The target is an HTH asnC-type domain-containing protein from Actinomycetota.

Target sequence: MNLDDLDWQLLELLQSDGRLTYSELGRRVSLSAPAVTERVRRLEEKGIITGYSASVDLTKLGLPIEAMVRARVRSLDTARFRETILALPQVLDADHVTGDECWFVRVACRNTAELEELVEQMQRYGETTTSLVFSSPVRGRAVGRESC

Starting minibinder sequence: GLARRLAEALRAVRSEDPNVSALALVRAMALYRNLDAAMSGRPATVEVPSSSDPRDYTPDERRAIRRIADVARAKGALERIIRVLREAQ

Predicted structure:
Amino acid sequence: MNLDDLDWQLLELLQSDGRLTYSELGRRVSLSAPAVTERVRRLEEKGIITGYSASVDLTKLGLPIEAMVRARVRSLDTARFRETILALPQVLDADHVTGDECWFVRVACRNTAELEELVEQMQRYGETTTSLVFSSPVRGRAVGRESC
Amino acid sequence: GLARRLAEALRAVRSEDPNVSALALVRAMALYRNLDAAMSGRPATVEVPSSSDPRDYTPDERRAIRRIADVARAKGALERIIRVLREAQ
Repeated sequence: MNLDDLDWQLLELLQSDGRLTYSELGRRVSLSAPAVTERVRRLEEKGIITGYSASVDLTKLGLPIEAMVRARVRSLDTARFRETILALPQVLDADHVTGDECWFVRVACRNTAELEELVEQMQRYGETTTSLVFSSPVRGRAVGRESC
Repeated sequence: GLARRLAEALRAVRSEDPNVSALALVRAMALYRNLDAAMSGRPATVEVPSSSDPRDYTPDERRAIRRIADVARAKGALERIIRVLREAQ
């Protein structure tokens, strides 16, 4: 992977504000809008930029109950478990990790009763442990050149 | 045991300090779920906040704990906690 200084500058700017126009990006990195367009398009084509999205405040959306559910899912049940969590809109993230058939599932709920119902659906596939999230001081931090 | 810890947390819910009361309720919520699961043989655990002292949490975390407690109270958490404790005794 051969990212030059300008590629990194564009990546850092776009991770900070994905609504920056090509003209705005060009002004910041001293490139014409067509030159920025070509570089950004290439980063997208290579799969380095995988998408753009808005960040939201879960509490202001009426979802103040955030939890991390760790689930130990038997190998035979993995496909059904995956299908189940894909169908649950309260699930924000799910990672299948090393360990005893372990999954980490981050959820956001309107209230504690909804969380309990959600956990009941997951516990059909194995043991669960639920931790309430009190804060997330680092989440979604932009990746910079210094991280590499 | 879980029942004794739950009874202790439930008493602290009456604290005049809103941070102490809220943290106690959040602890009680985890304890009652664990007690209920244990009595019914369900394989589910809720992590109990390890500290009962609000000073071990940041101001932002204390606000989140109060928000969680407020939501739980509005949905009848205290009634459920008391019911499970009675069933365990």

None of these binders has been made or assayed, so all structures and outcomes are computed predictions.

## Mutant 1: Y32R

The Y32R mutant is predicted to associate with the target about as readily as the starting design, our first baseline. On binder helix 2, a hydrogen bond to target Glu116 becomes a salt bridge, but neighbouring Arg33 loses its own bridge to that glutamate. The effects may cancel, and Tyr32 stays.

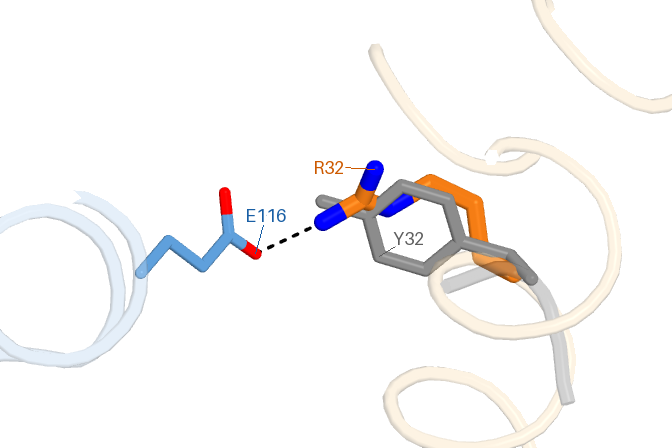
Y32R beside target Glu116, with the old side chain gray, the new one orange and target residues blue. Here and below, any dashes link polar atoms that lie close in one sampled model; the description keeps to bonds found in a majority of the models.

## Mutant 2: M29W

With M29W in place, predicted binding is far better than the baseline's. Met29, on binder helix 2, rests only against target Thr112. Tryptophan also reaches Leu115, Glu116 and Leu132, and hydrogen-bonds to Glu116. Its broad ring probably covers nonpolar surface that methionine leaves open. This mutant becomes the baseline.

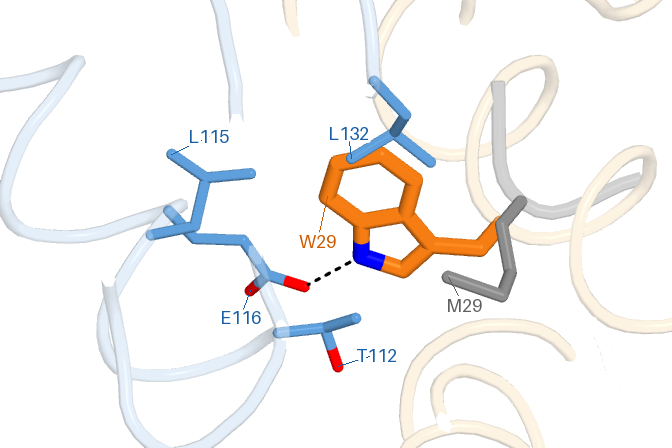
M29W among target Thr112, Leu115, Glu116 and Leu132.

## Mutant 3: V46P/I68V

The binder with V46P/I68V is predicted to underperform the baseline badly and is set aside. No reliable complex emerges. Proline may distort binder strand 1, whose backbone pairs with target Thr128 and Thr130, while shortening Ile68 on helix 3 may loosen its fit against target Ile65 and Phe134. Either could be responsible.

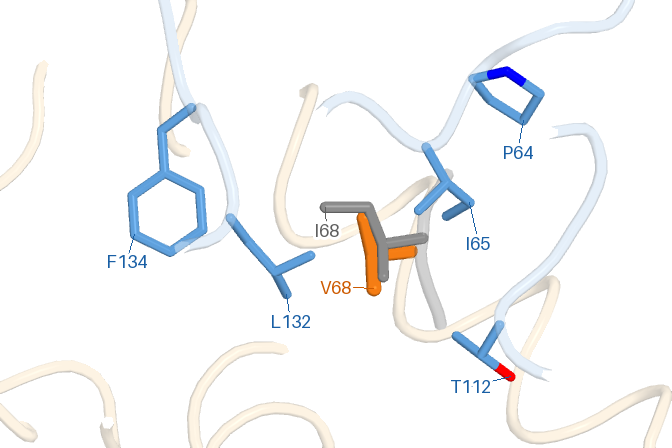
I68V with target Pro64, Ile65, Thr112, Leu132 and Phe134.

## Mutant 4: E61Y

Relative to the baseline, E61Y makes the predicted interaction far weaker. Glu61, on binder helix 3, lies against target Phe134 and hydrogen-bonds to Ser135. A bulky ring may not fit here, though the mutant's placement is too uncertain to tell. Glutamate stays.

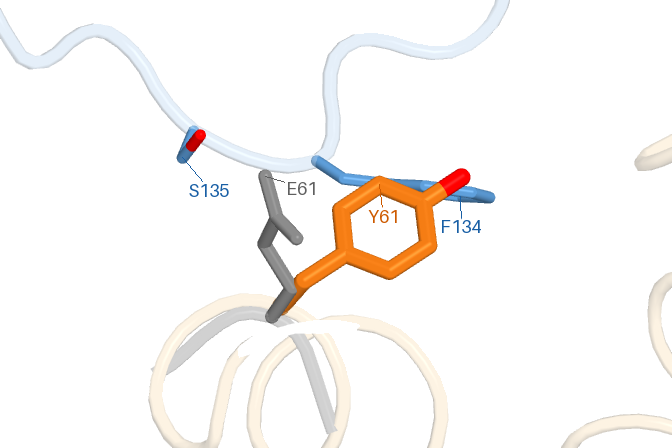
E61Y laid onto the earlier pose, beside target Phe134 and Ser135.

## Mutant 5: W29D/V46Y

The W29D/V46Y mutant is expected to bind far less tightly than the baseline and is dropped. Binder Asp29 only grazes target Thr112, giving up the ring's broad contacts and bringing negative charge to a region near target Glu116. That plausibly outweighs the new contact between Tyr46 on strand 1 and target Thr130, although the mutations are not separated.

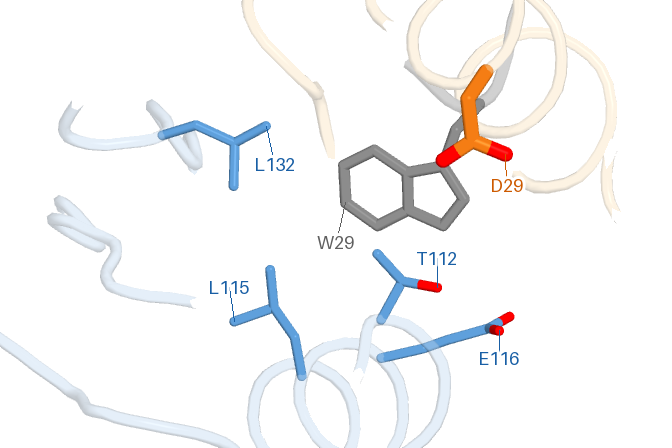
W29D with target Thr112, Leu115, Glu116 and Leu132.

## Mutant 6: Y57Q

The Y57Q mutant is modelled as associating less readily than the baseline. Tyr57, in a binder loop, leans on target Phe134, whereas glutamine makes no lasting contact. Packing between the two aromatic rings appears useful, and tyrosine is retained.

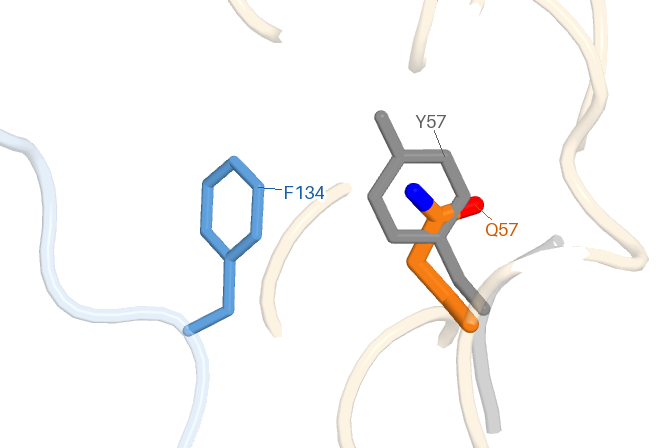
Y57Q beside target Phe134.

## Mutant 7: K75D

With K75D, the target is predicted to be engaged far better than by the baseline. Lys75, on binder helix 3, simply touches target Asn111. Aspartate keeps that contact and hydrogen-bonds to both the backbone and side chain of target Thr112, which also gains a bond from binder Arg80. A short carboxylate can accept hydrogen bonds where lysine cannot, which probably explains the gain. K75D joins the baseline.

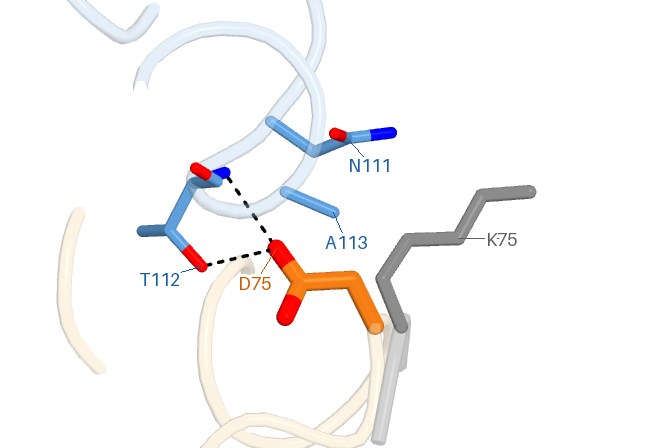
K75D with target Asn111, Thr112 and Ala113.

## Mutant 8: R67L

The binder with R67L roughly matches the baseline in predicted affinity. On helix 3, leucine meets target Thr59 and Pro64 just as arginine does, suggesting that the hydrocarbon portion matters more than the charge. The baseline is unchanged.

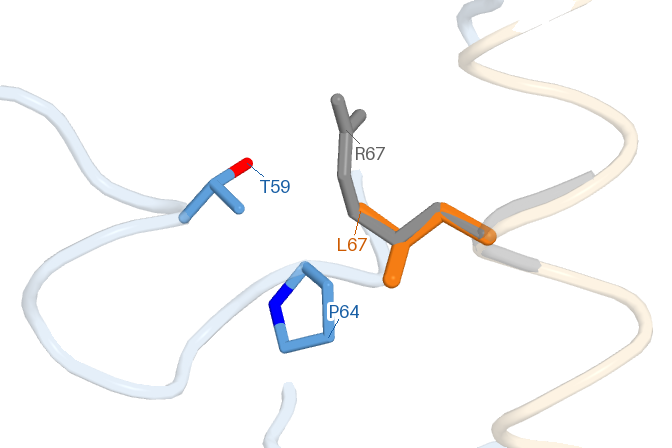
R67L beside target Thr59 and Pro64.

## Mutant 9: E61V/I68F

Compared with the baseline, E61V/I68F greatly weakens the computed interaction and is discarded. The binder shifts, and neither helix 3 position holds a steady contact: 61 leaves target Phe134 and Ser135, and 68 leaves Ile65 and Phe134. Phenylalanine may be too large for the isoleucine's place, but valine could contribute too.

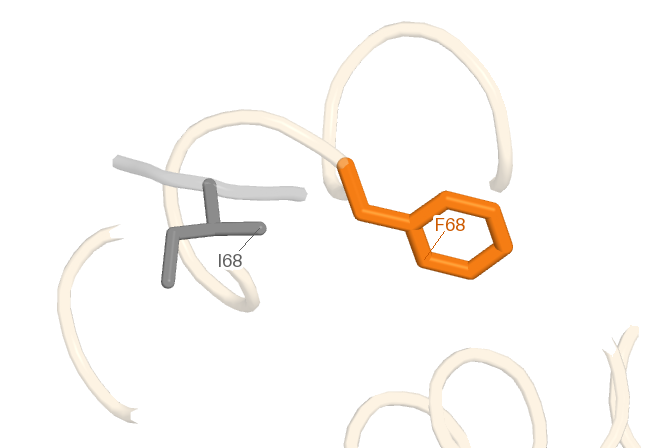
I68F with the old binder laid onto the new pose, and no target residue near enough to draw.

## Mutant 10: V71T

Taken alone, V71T is expected to leave binding about as tight as the baseline's. Threonine resembles valine in shape and preserves this helix 3 position's contacts with target Pro64, Ile65 and Asn111. The partly polar site seems to tolerate a hydroxyl without rewarding it, and valine stays.

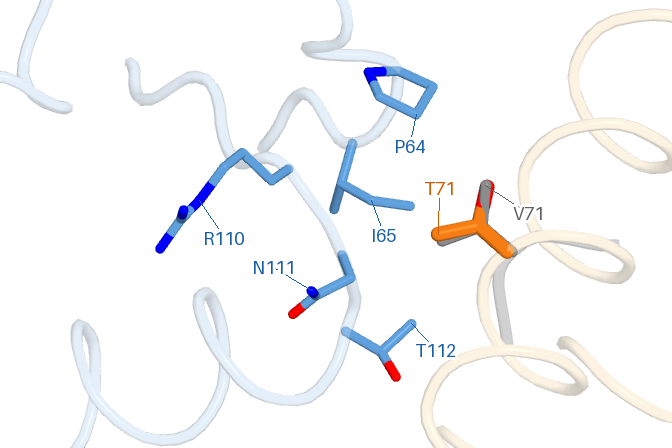
V71T among target Pro64, Ile65, Arg110, Asn111 and Thr112.

## Mutant 11: A72Q

The A72Q mutant is predicted to associate far less readily than the baseline. Glutamine on binder helix 3 presses against target Thr112, which alanine only brushes, but binder Tyr32 loses target Glu116 and binder Pro43 loses target Glu127. The longer side chain may wedge the surfaces apart. Alanine is kept.

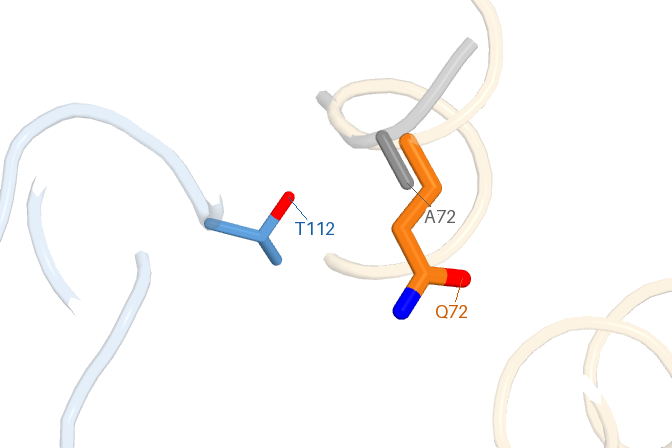
A72Q beside target Thr112.

## Mutant 12: T45R/A64G

With T45R/A64G in place, modelled binding is better than the baseline's. Arg45 on binder strand 1 keeps the backbone bonds to target Thr128 and Thr130 but lacks threonine's bond to Thr129. On helix 3, Gly64 largely gives up target Phe134 and Glu61 releases target Ser135, while Arg67 bonds to the backbone of target Pro64 and Ile68 reaches target Leu132. The helix may settle differently, but neither mutation can be credited alone. Both enter the baseline.

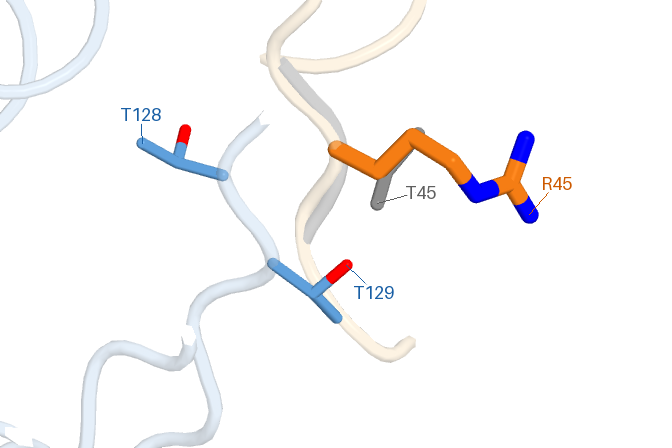
T45R beside target Thr128 and Thr129.

## Mutant 13: Y32W/R33M

The binder with Y32W/R33M falls short of the baseline in predicted affinity and is not kept. On helix 2, Trp32 loses tyrosine's hydrogen bond and packing with target Glu116. Met33 still touches Glu116 but cannot replace arginine's salt bridge to target Glu120. This acidic patch seems to prefer polar partners.

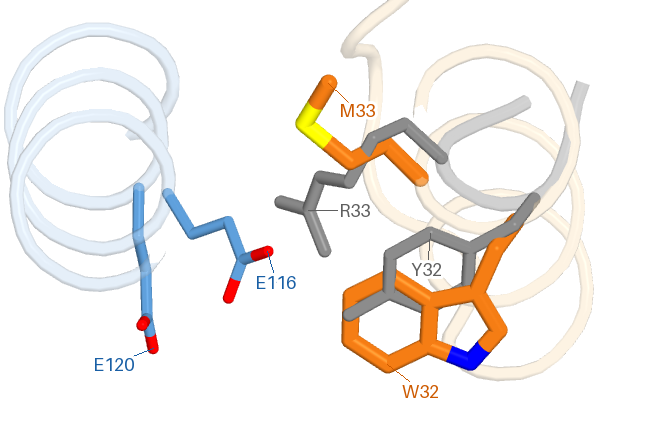
Y32W/R33M facing target Glu116 and Glu120.

## Mutant 14: W29F/E61D

Relative to the baseline, W29F/E61D makes the predicted interaction neither clearly stronger nor weaker. Binder Phe29 touches target Thr112 and Glu116 but loses the hydrogen bond and both leucine contacts. Meanwhile, binder Asp61 bonds to target Ser135, and binder Arg33 bridges to Glu116. These gains may compensate, or a smaller ring may suffice. The baseline stands.

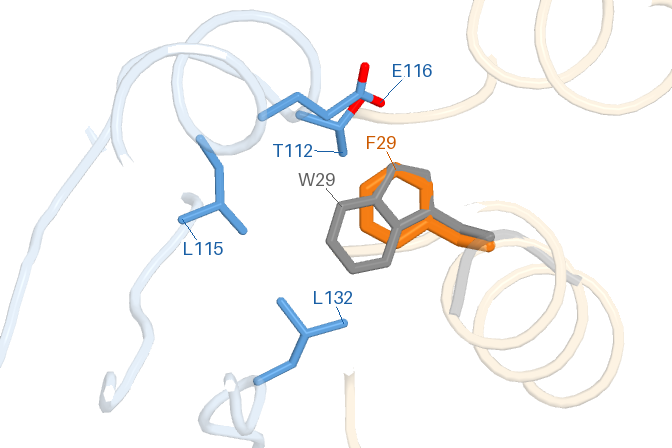
W29F among target Thr112, Leu115, Glu116 and Leu132.

## Mutant 15: P43Y

By prediction, the P43Y mutant may well bind as tightly as the baseline. Either residue in this binder loop lies against target Glu127 and pairs with Thr128 through the backbone, which probably makes the side chain less important. Proline remains.

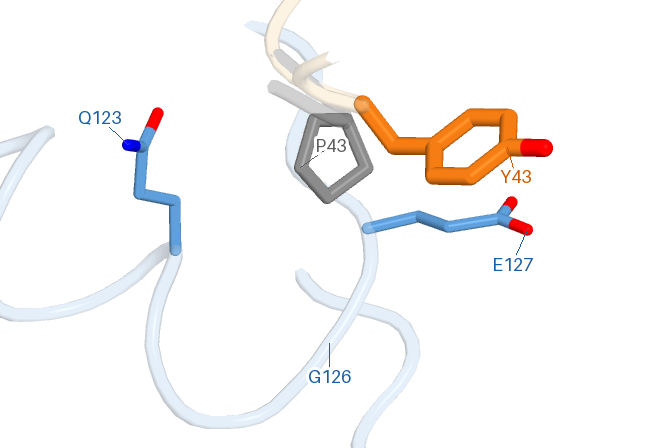
P43Y near target Gln123, Gly126 and Glu127.

## Mutant 16: R80V

The R80V mutant is computed to associate less readily than the baseline. From binder helix 4, Arg80 hydrogen-bonds to target Thr112, touches Ala113 and pairs with the charge of Glu116. Short, nonpolar valine does none of this, and binder Asp75 also loses its bonds to Thr112. Arginine appears to support a shared network and is retained.

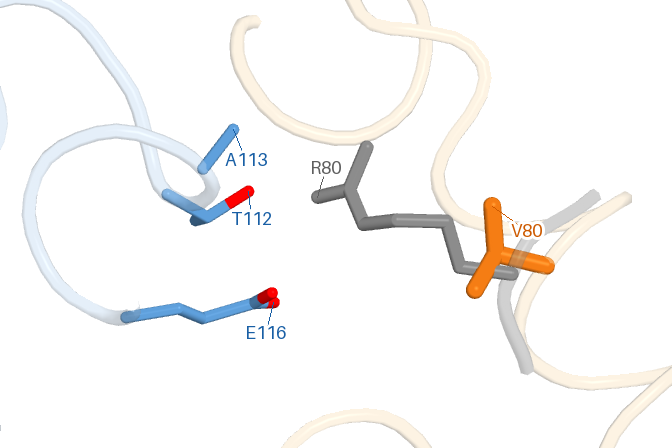
R80V with target Thr112, Ala113 and Glu116.

## Mutant 17: R33E/P49I

With R33E/P49I, predicted binding is poorer than the baseline's, so neither mutation is kept. Binder Glu33 forfeits the salt bridge to target Glu120 and sits near Glu116, where repulsion is likely. In the binder loop, Ile49 still meets target Phe134, but Tyr57 no longer does, so both mutations may carry a cost.

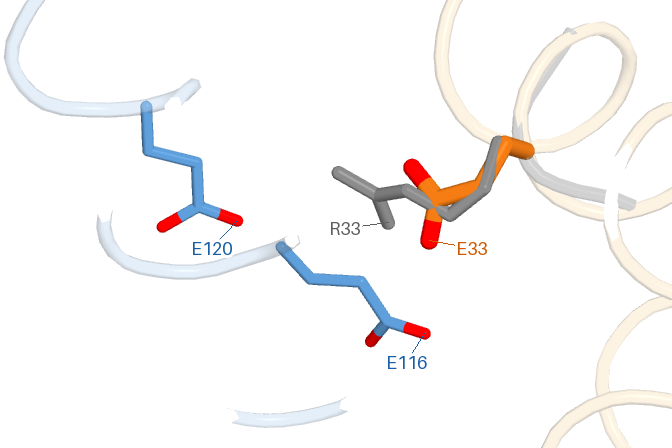
R33E facing target Glu116 and Glu120.

## Mutant 18: D60T/D75H

The binder with D60T/D75H is expected to trail the baseline by a wide margin and is dropped. On helix 3, position 60 hardly reaches the target in either form. His75 still touches target Asn111 but loses both hydrogen bonds to Thr112, making it the likelier cause, though it is not tried alone.

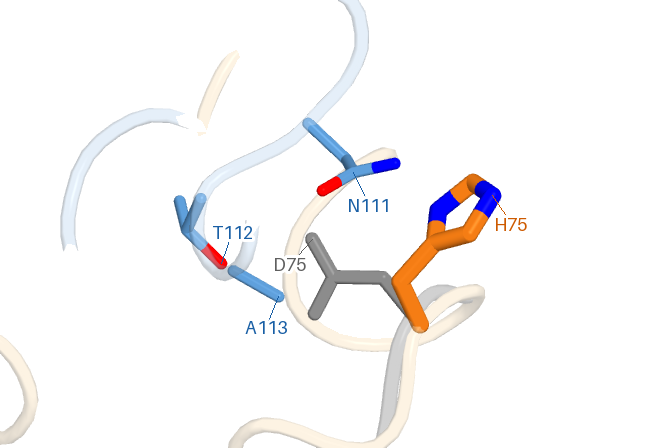
D75H with target Asn111, Thr112 and Ala113.

## Mutant 19: R67K

R67K leaves the modelled interaction about as strong as the baseline's. Lysine on binder helix 3 preserves the packing against target Thr59 and Pro64 and the bond to the Pro64 backbone. An added hydrogen bond to Thr59 brings no evident benefit, and arginine stays.

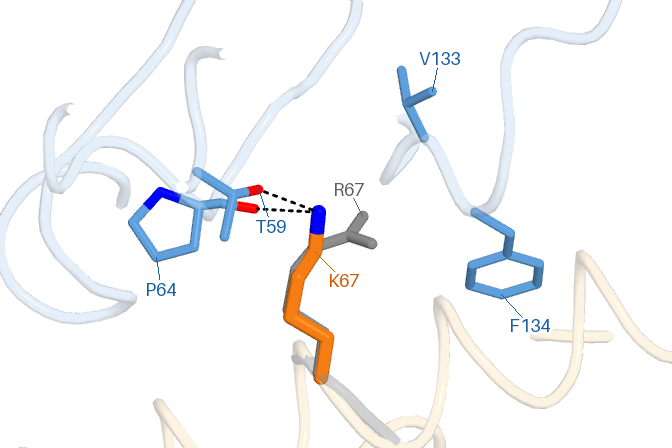
R67K with target Thr59, Pro64, Val133 and Phe134.

## The resulting design

The best design carries M29W/T45R/A64G/K75D. Its interface is confidently modelled, and it is predicted to bind far better than the start.

Final sequence: GLARRLAEALRAVRSEDPNVSALALVRAWALYRNLDAAMSGRPARVEVPSSSDPRDYTPDERRGIRRIADVARADGALERIIRVLREAQ

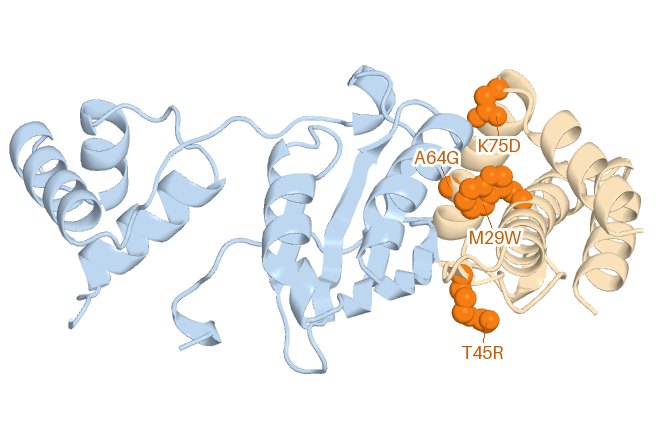
The whole final complex, with the target pale blue, the binder pale orange and side chains that differ from the start as orange spheres.

Along the target helix running from Thr112 to Glu120, the predictions favor an aromatic residue at binder position 29, with tryptophan the best supported, and aspartate at 75 to accept hydrogen bonds from Thr112. Binder Tyr32, Arg33 and Arg80 supply donors and positive charge for target Glu116 and Glu120. Designs with an acid at 29 or 33 fare worse, although each carries a second mutation.

Around target Ile65, Leu132 and Phe134, the predictions favor nonpolar cover that includes binder Tyr57 and Ile68. Binder positions 43, 45 and 47 pair with the target strand through their backbones, and there is room for side-chain variation at 43 and 45, as at 67 and 71. Position 72 is best kept small, and 61 acidic rather than bulky. On the less direct evidence of double mutants, the predictions also advise against proline at 46 and against a smaller or larger replacement for Ile68.